# Editing a minibinder against a BMERB domain-containing protein

The target was a BMERB domain-containing protein from Clupeocephala, possibly a single domain of it.

Target sequence: FLRRLRQDEVEELRCEMLEMRDMFQEEEVYQLQELRLQLEQANKTCRVLQYRLRKAERRSIRVAQTGQVDGELVRTMEHDIKVRPPVSLCVHVVLLKLTHHKQKVKALA

Starting minibinder: SMAEIARSHLEFLREVRRILRNARRNLPPDMSPEERREIERLIDEMISIIDLLERLARIVFRNPSISDDDKLEFVEAVYDTLDELFG

All structures and outcomes here were computed, so each verdict rests on a predicted interface and none on an assay.

## Round 1: L85V

Binder L85, near the end of helix 3, lay against target C46 and L49. With L85V, the binder was predicted to bind as avidly as the incumbent, which remained the starting design.

Valine gave up those contacts, and a hydrogen bond appeared with the backbone involved, between position 85 and target Q50. The pose shifted, bringing binder L42 against target C46 and L49, which may have compensated for the shorter side chain.

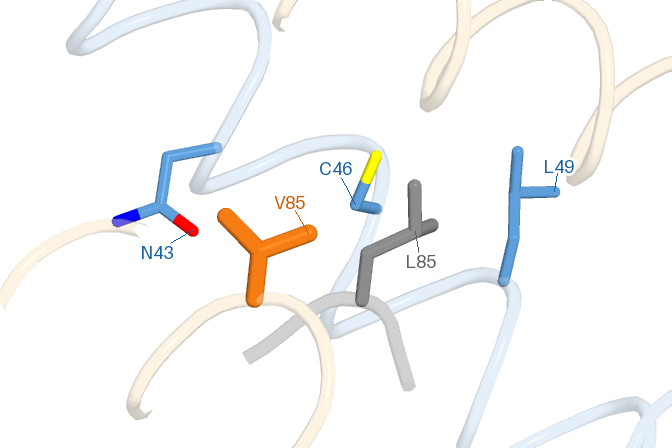
L85V beside target N43, C46 and L49, with the old side chain gray, the new one orange and target residues blue, as in every close-up. Each close-up shows one of several predicted models, with close polar atoms joined by dashes; some don't hold up in repeat predictions, and the text doesn't count them.

## Round 2: L85A

The same leucine, resting on target C46 and L49, was cut back to alanine. After L85A, the modelled binder held on about as tightly as the incumbent, and the edit was not kept.

Again the pose shifted and a backbone hydrogen bond formed to target Q50. The leucine's bulk seemed dispensable as long as the binder could resettle.

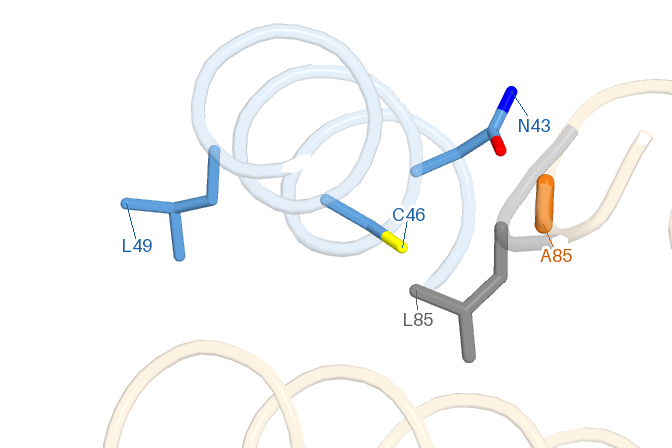
L85A with target N43, C46 and L49.

## Round 3: E35F

Binder E35, in helix 2, touched target S60. Changing it to phenylalanine was predicted to make the binder bind less strongly, so the incumbent stood.

The variant could not be placed on the target with confidence, leaving no contacts to interpret. A large aromatic ring may simply be a poor partner for a small polar serine.

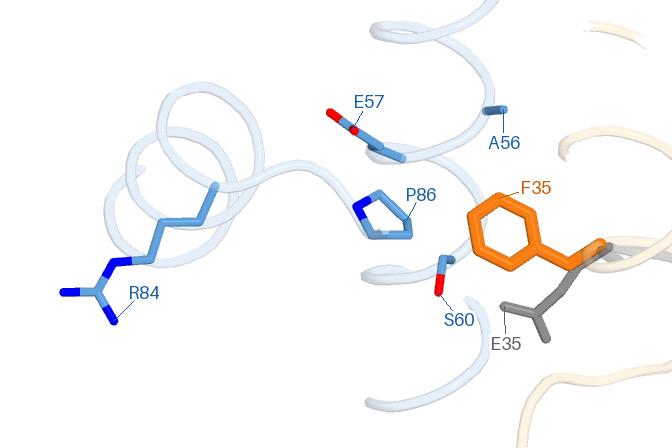
E35F with target A56, E57, S60, R84 and P86.

## Round 4: E35Q and Y79F

Binder E35, against target S60, became glutamine. In helix 3, Y79 became phenylalanine; the tyrosine had lain against target L98, H101 and K102 and hydrogen-bonded to H101. Predicted binding was enhanced, and the double mutant became the incumbent.

Q35 hydrogen-bonded to target S60 and the backbone of A56, plausibly because an amide can donate hydrogen bonds where a carboxylate or phenyl ring cannot. F79 kept the tyrosine's neighbors and added target V105. Its hydrogen bond to target H101 was gone, but binder H9 now made one. Neither edit was tried alone, so the credit could not be divided.

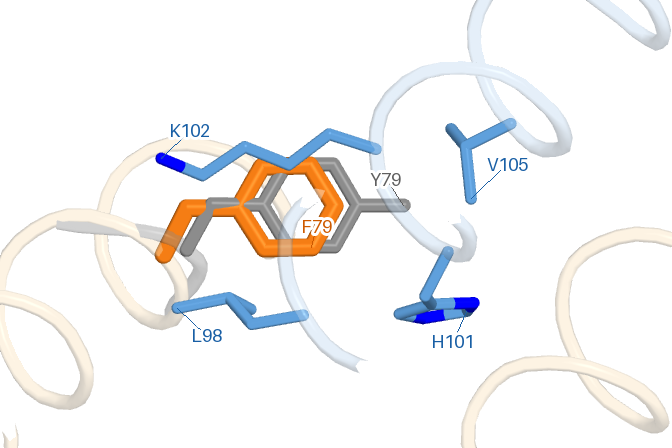
Y79F with target L98, H101, K102 and V105.

## Round 5: A23T

Binder A23, in helix 1, touched target C90. The A23T binder was expected to bind as avidly as the incumbent and was set aside.

Threonine kept target C90 and also reached P86 and V87, while binder I39 lost touch with target A56. There was evidently room for a larger residue, but filling it brought no net gain.

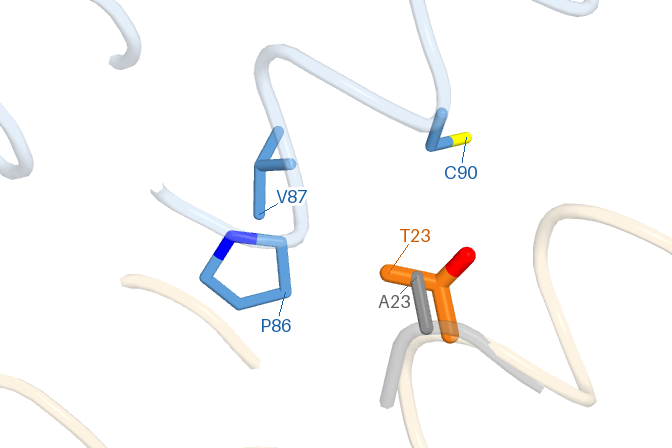
A23T with target P86, V87 and C90.

## Round 6: F86L

Binder F86, at the end of helix 3, sat against target V91, V94 and L95. After F86L, the predicted grip was about as tight as the incumbent's, and phenylalanine stayed.

Leucine reached the same residues, although a few contacts elsewhere lapsed. This aliphatic patch appeared to need a hydrophobic partner, with no particular preference for a ring.

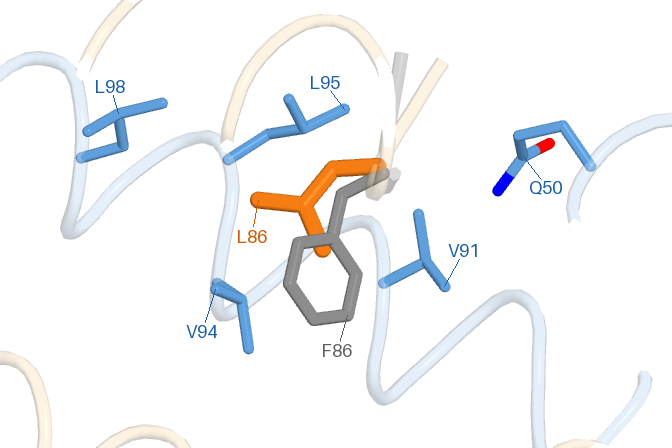
F86L with target Q50, V91, V94, L95 and L98.

## Round 7: I39A

Binder I39, in helix 2, contacted target A56. Trimmed to alanine there, the binder was predicted to bind just as strongly, and the edit was dropped.

Alanine only grazed target V83 and V87. Binder Q35 lost its hydrogen bond to the target A56 backbone, while binder D30 gained a salt bridge to target K82. Either the isoleucine contributed little or these adjustments covered its loss.

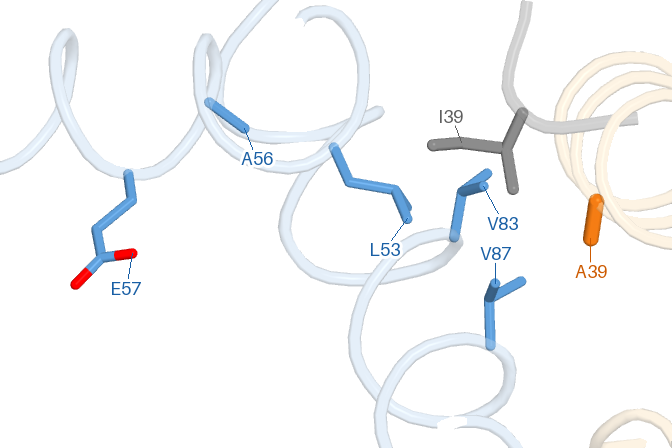
I39A with target L53, A56, E57, V83 and V87.

## Round 8: F74Y

Binder F74, in helix 3, leaned on target L39. In the F74Y mutant, computed binding was preserved, and the incumbent was unchanged.

Tyrosine met the same leucine. The ring probably did the work in both cases, as the hydroxyl found no partner on the target.

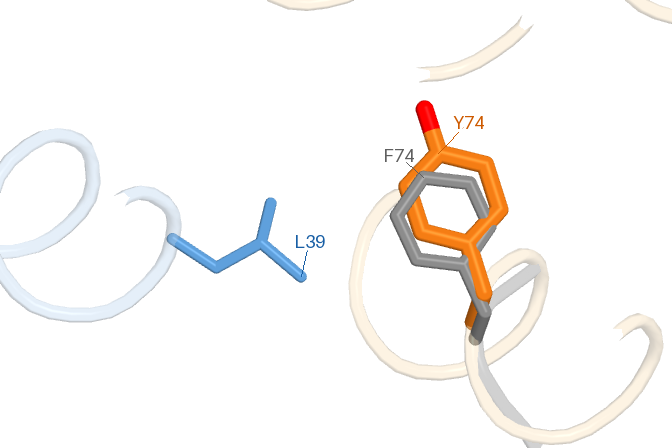
F74Y with target L39.

## Round 9: L42I

Binder L42, in helix 2, lay against target R52 and L53. With L42I, the binder was predicted to bind more avidly than the incumbent and took its place.

Isoleucine touched the same residues, and neighboring binder I43 gained a contact with target V87. The branch nearer the backbone may have seated the helix better, but the contacts alone did not really explain the gain.

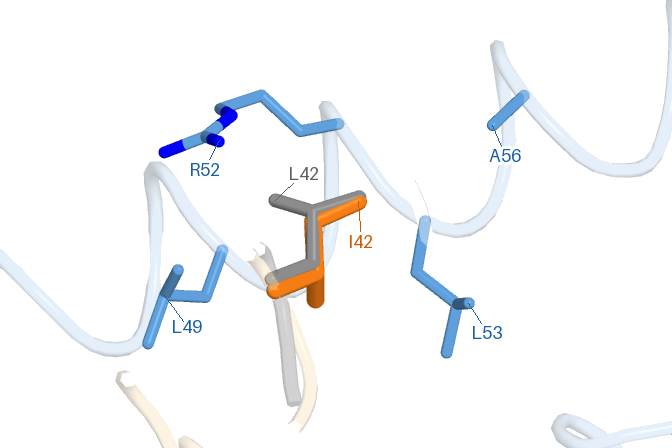
L42I with target L49, R52, L53 and A56.

## Round 10: E84I

Binder E84, in helix 3, rested against target R47 and formed a salt bridge with it. After E84I, the modelled binder held on more tightly than the incumbent, and the edit was carried forward.

The salt bridge was gone, but isoleucine still touched target R47 and extended to N43 and C46. An exposed ion pair often earns little because water competes for both charges. Covering the cysteine and the arginine's aliphatic stem was probably worth more.

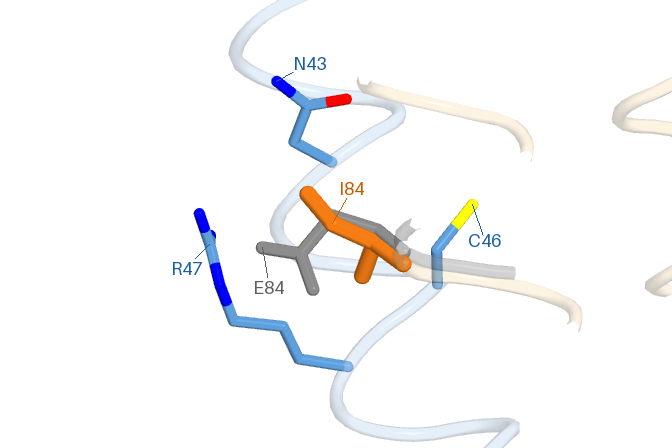
E84I with target N43, C46 and R47.

## Round 11: I39M and R41E

In helix 2, binder I39 touched target A56, and binder R41 sat close to the like charge of target R52. Edited to methionine and glutamate respectively, the binder was expected to bind just as strongly. Neither edit was kept.

M39 spread across target L53, A56, E57 and V87, and E41 formed a salt bridge with target R52. Binder Q35 lost its hydrogen bond to the target A56 backbone. The charge reversal may have added little because binder E38 and E45 were already available to pair with that arginine.

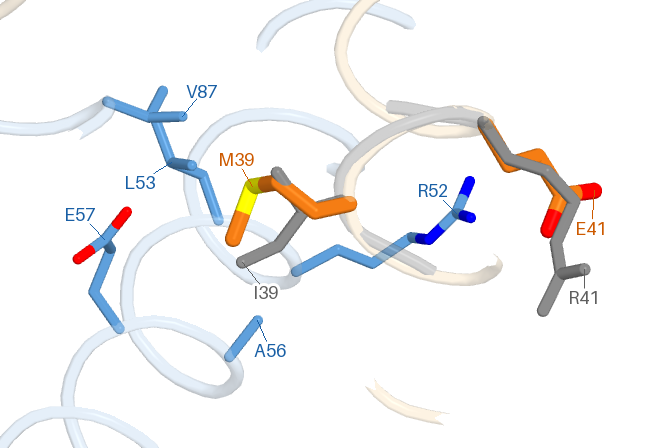
I39M and R41E with target R52, L53, A56, E57 and V87.

## Round 12: L53F and T81S

Binder L53, in helix 2, only brushed target L39, while binder T81, in helix 3, hydrogen-bonded to target N43. With L53F and T81S together, predicted binding was preserved, and the incumbent stood.

F53 settled against target L39 and A42, and serine kept the hydrogen bond, suggesting that a hydroxyl sufficed at position 81. Binder D70 and I84 lost their contacts with target L32 and N43 respectively, perhaps offsetting the ring's gains.

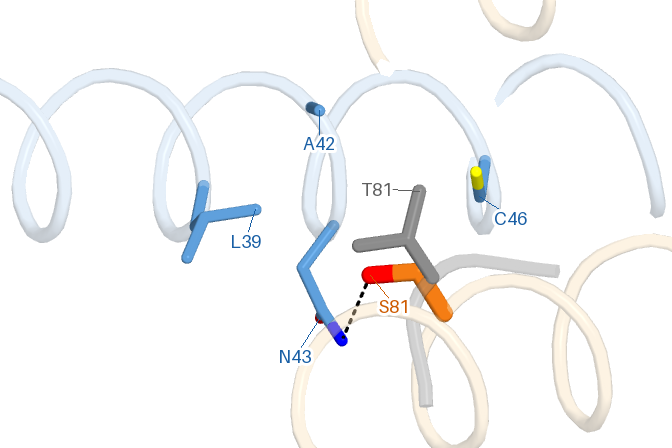
T81S with target L39, A42, N43 and C46.

## Round 13: L53F

Binder L53, marginally in contact with target L39, was now changed alone. The L53F binder was predicted to bind as avidly as the incumbent and was not adopted.

The ring again met target L39 and A42, and the same losses at binder D70 and I84 recurred. Serine was therefore unlikely to have masked a benefit in the previous round; the ring seemed to trade contacts rather than add them.

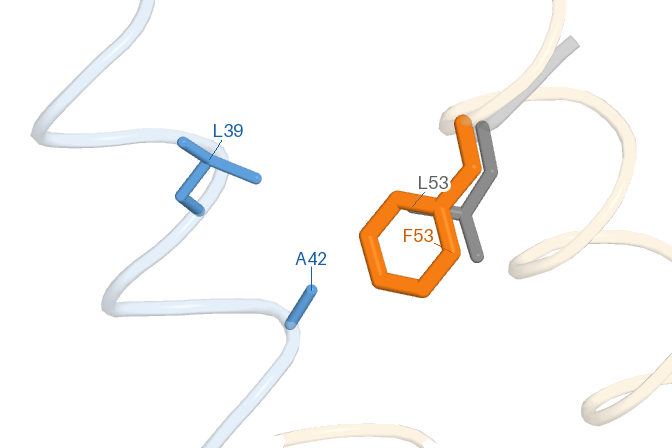
L53F with target L39 and A42.

## Round 14: I49V

Binder I49, in helix 2, lay against target A42, T45 and C46. After I49V, the computed hold was about as tight as the incumbent's, and isoleucine stayed.

Valine retained only target C46, which suggested that the contacts with A42 and T45 were minor.

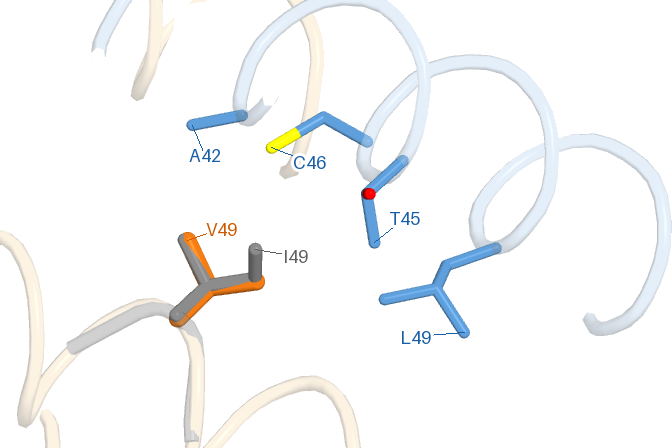
I49V with target A42, T45, C46 and L49.

## Round 15: I39M

Binder I39, against target A56, became methionine without an accompanying edit. This binder was predicted to bind just as strongly as the incumbent, which remained in place.

Methionine again reached target L53, A56, E57 and V87, and binder Q35 again lost its bond to the target backbone. With alanine, isoleucine and methionine all comparable, size seemed to matter little here. R41E also now looked neutral in round 11.

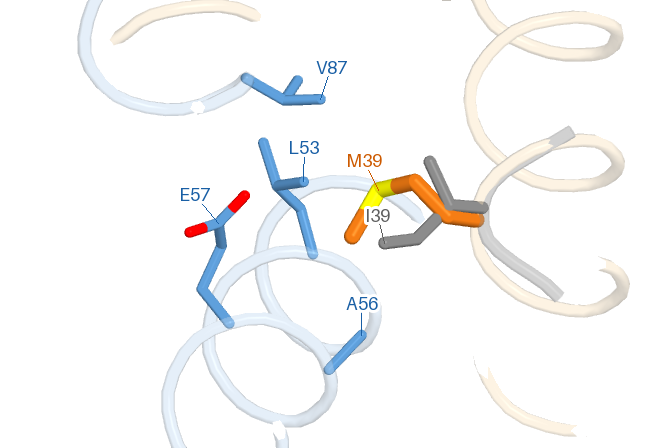
I39M with target L53, A56, E57 and V87.

## Round 16: I42E and F74Y

Binder I42 lay against target R52 and L53, and binder F74 against target L39. In the I42E, F74Y mutant, predicted binding was greatly diminished, and both edits were discarded.

Y74 still met target L39. E42 left target R52 and L53 for a salt bridge with R84, and binder E38 lost its own bridge to R52. Because F74Y alone had been neutral on an earlier incumbent, I42E was the likely cause. A carboxylate would be costly to bury against target L53, where both leucine and isoleucine had fitted.

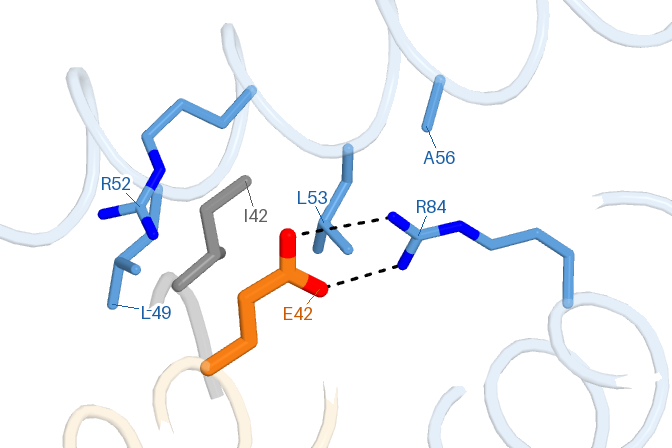
I42E with target L49, R52, L53, A56 and R84.

## The final design

The best design carried E35Q, Y79F, L42I and E84I. It was predicted to bind far better than the starting binder, with a confidently modelled interface.

Final sequence: SMAEIARSHLEFLREVRRILRNARRNLPPDMSPEQRREIERIIDEMISIIDLLERLARIVFRNPSISDDDKLEFVEAVFDTLDILFG

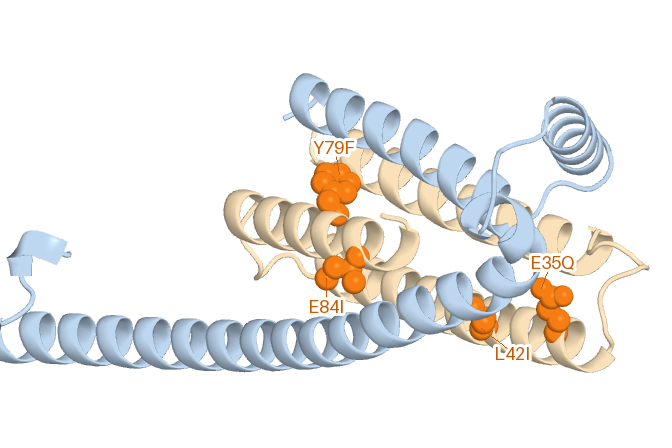
The whole final complex, with the target pale blue, the binder pale orange and side chains that differ from the start as orange spheres.

## What this target wants

The predictions favored hydrophobic coverage of two helical stretches of the target. Along the stretch from L32 to S60, the clearest preferences were isoleucine at binder position 42, against target R52 and L53, and isoleucine at 84, against target N43, C46 and R47. Along the stretch from V87 to L108, binder I5, F12, V16, I19 and L82 supplied nonpolar contacts, though they were never varied. Phenylalanine at binder 79 and a hydrogen-bonding glutamine at 35 were favored as a pair.

Other binder positions were permissive: either ring served at 74, leucine or phenylalanine at 53 and 86, serine or threonine at 81, and smaller nonpolar residues at 39, 49 and 85. The predictions argued against an aromatic ring at 35 and, most probably, a negative charge at 42. They also gave little reason to chase salt bridges or extra contacts for their own sake, since a new ion pair at 41 changed nothing appreciable and replacing the one at 84 with hydrophobic contact improved predicted binding.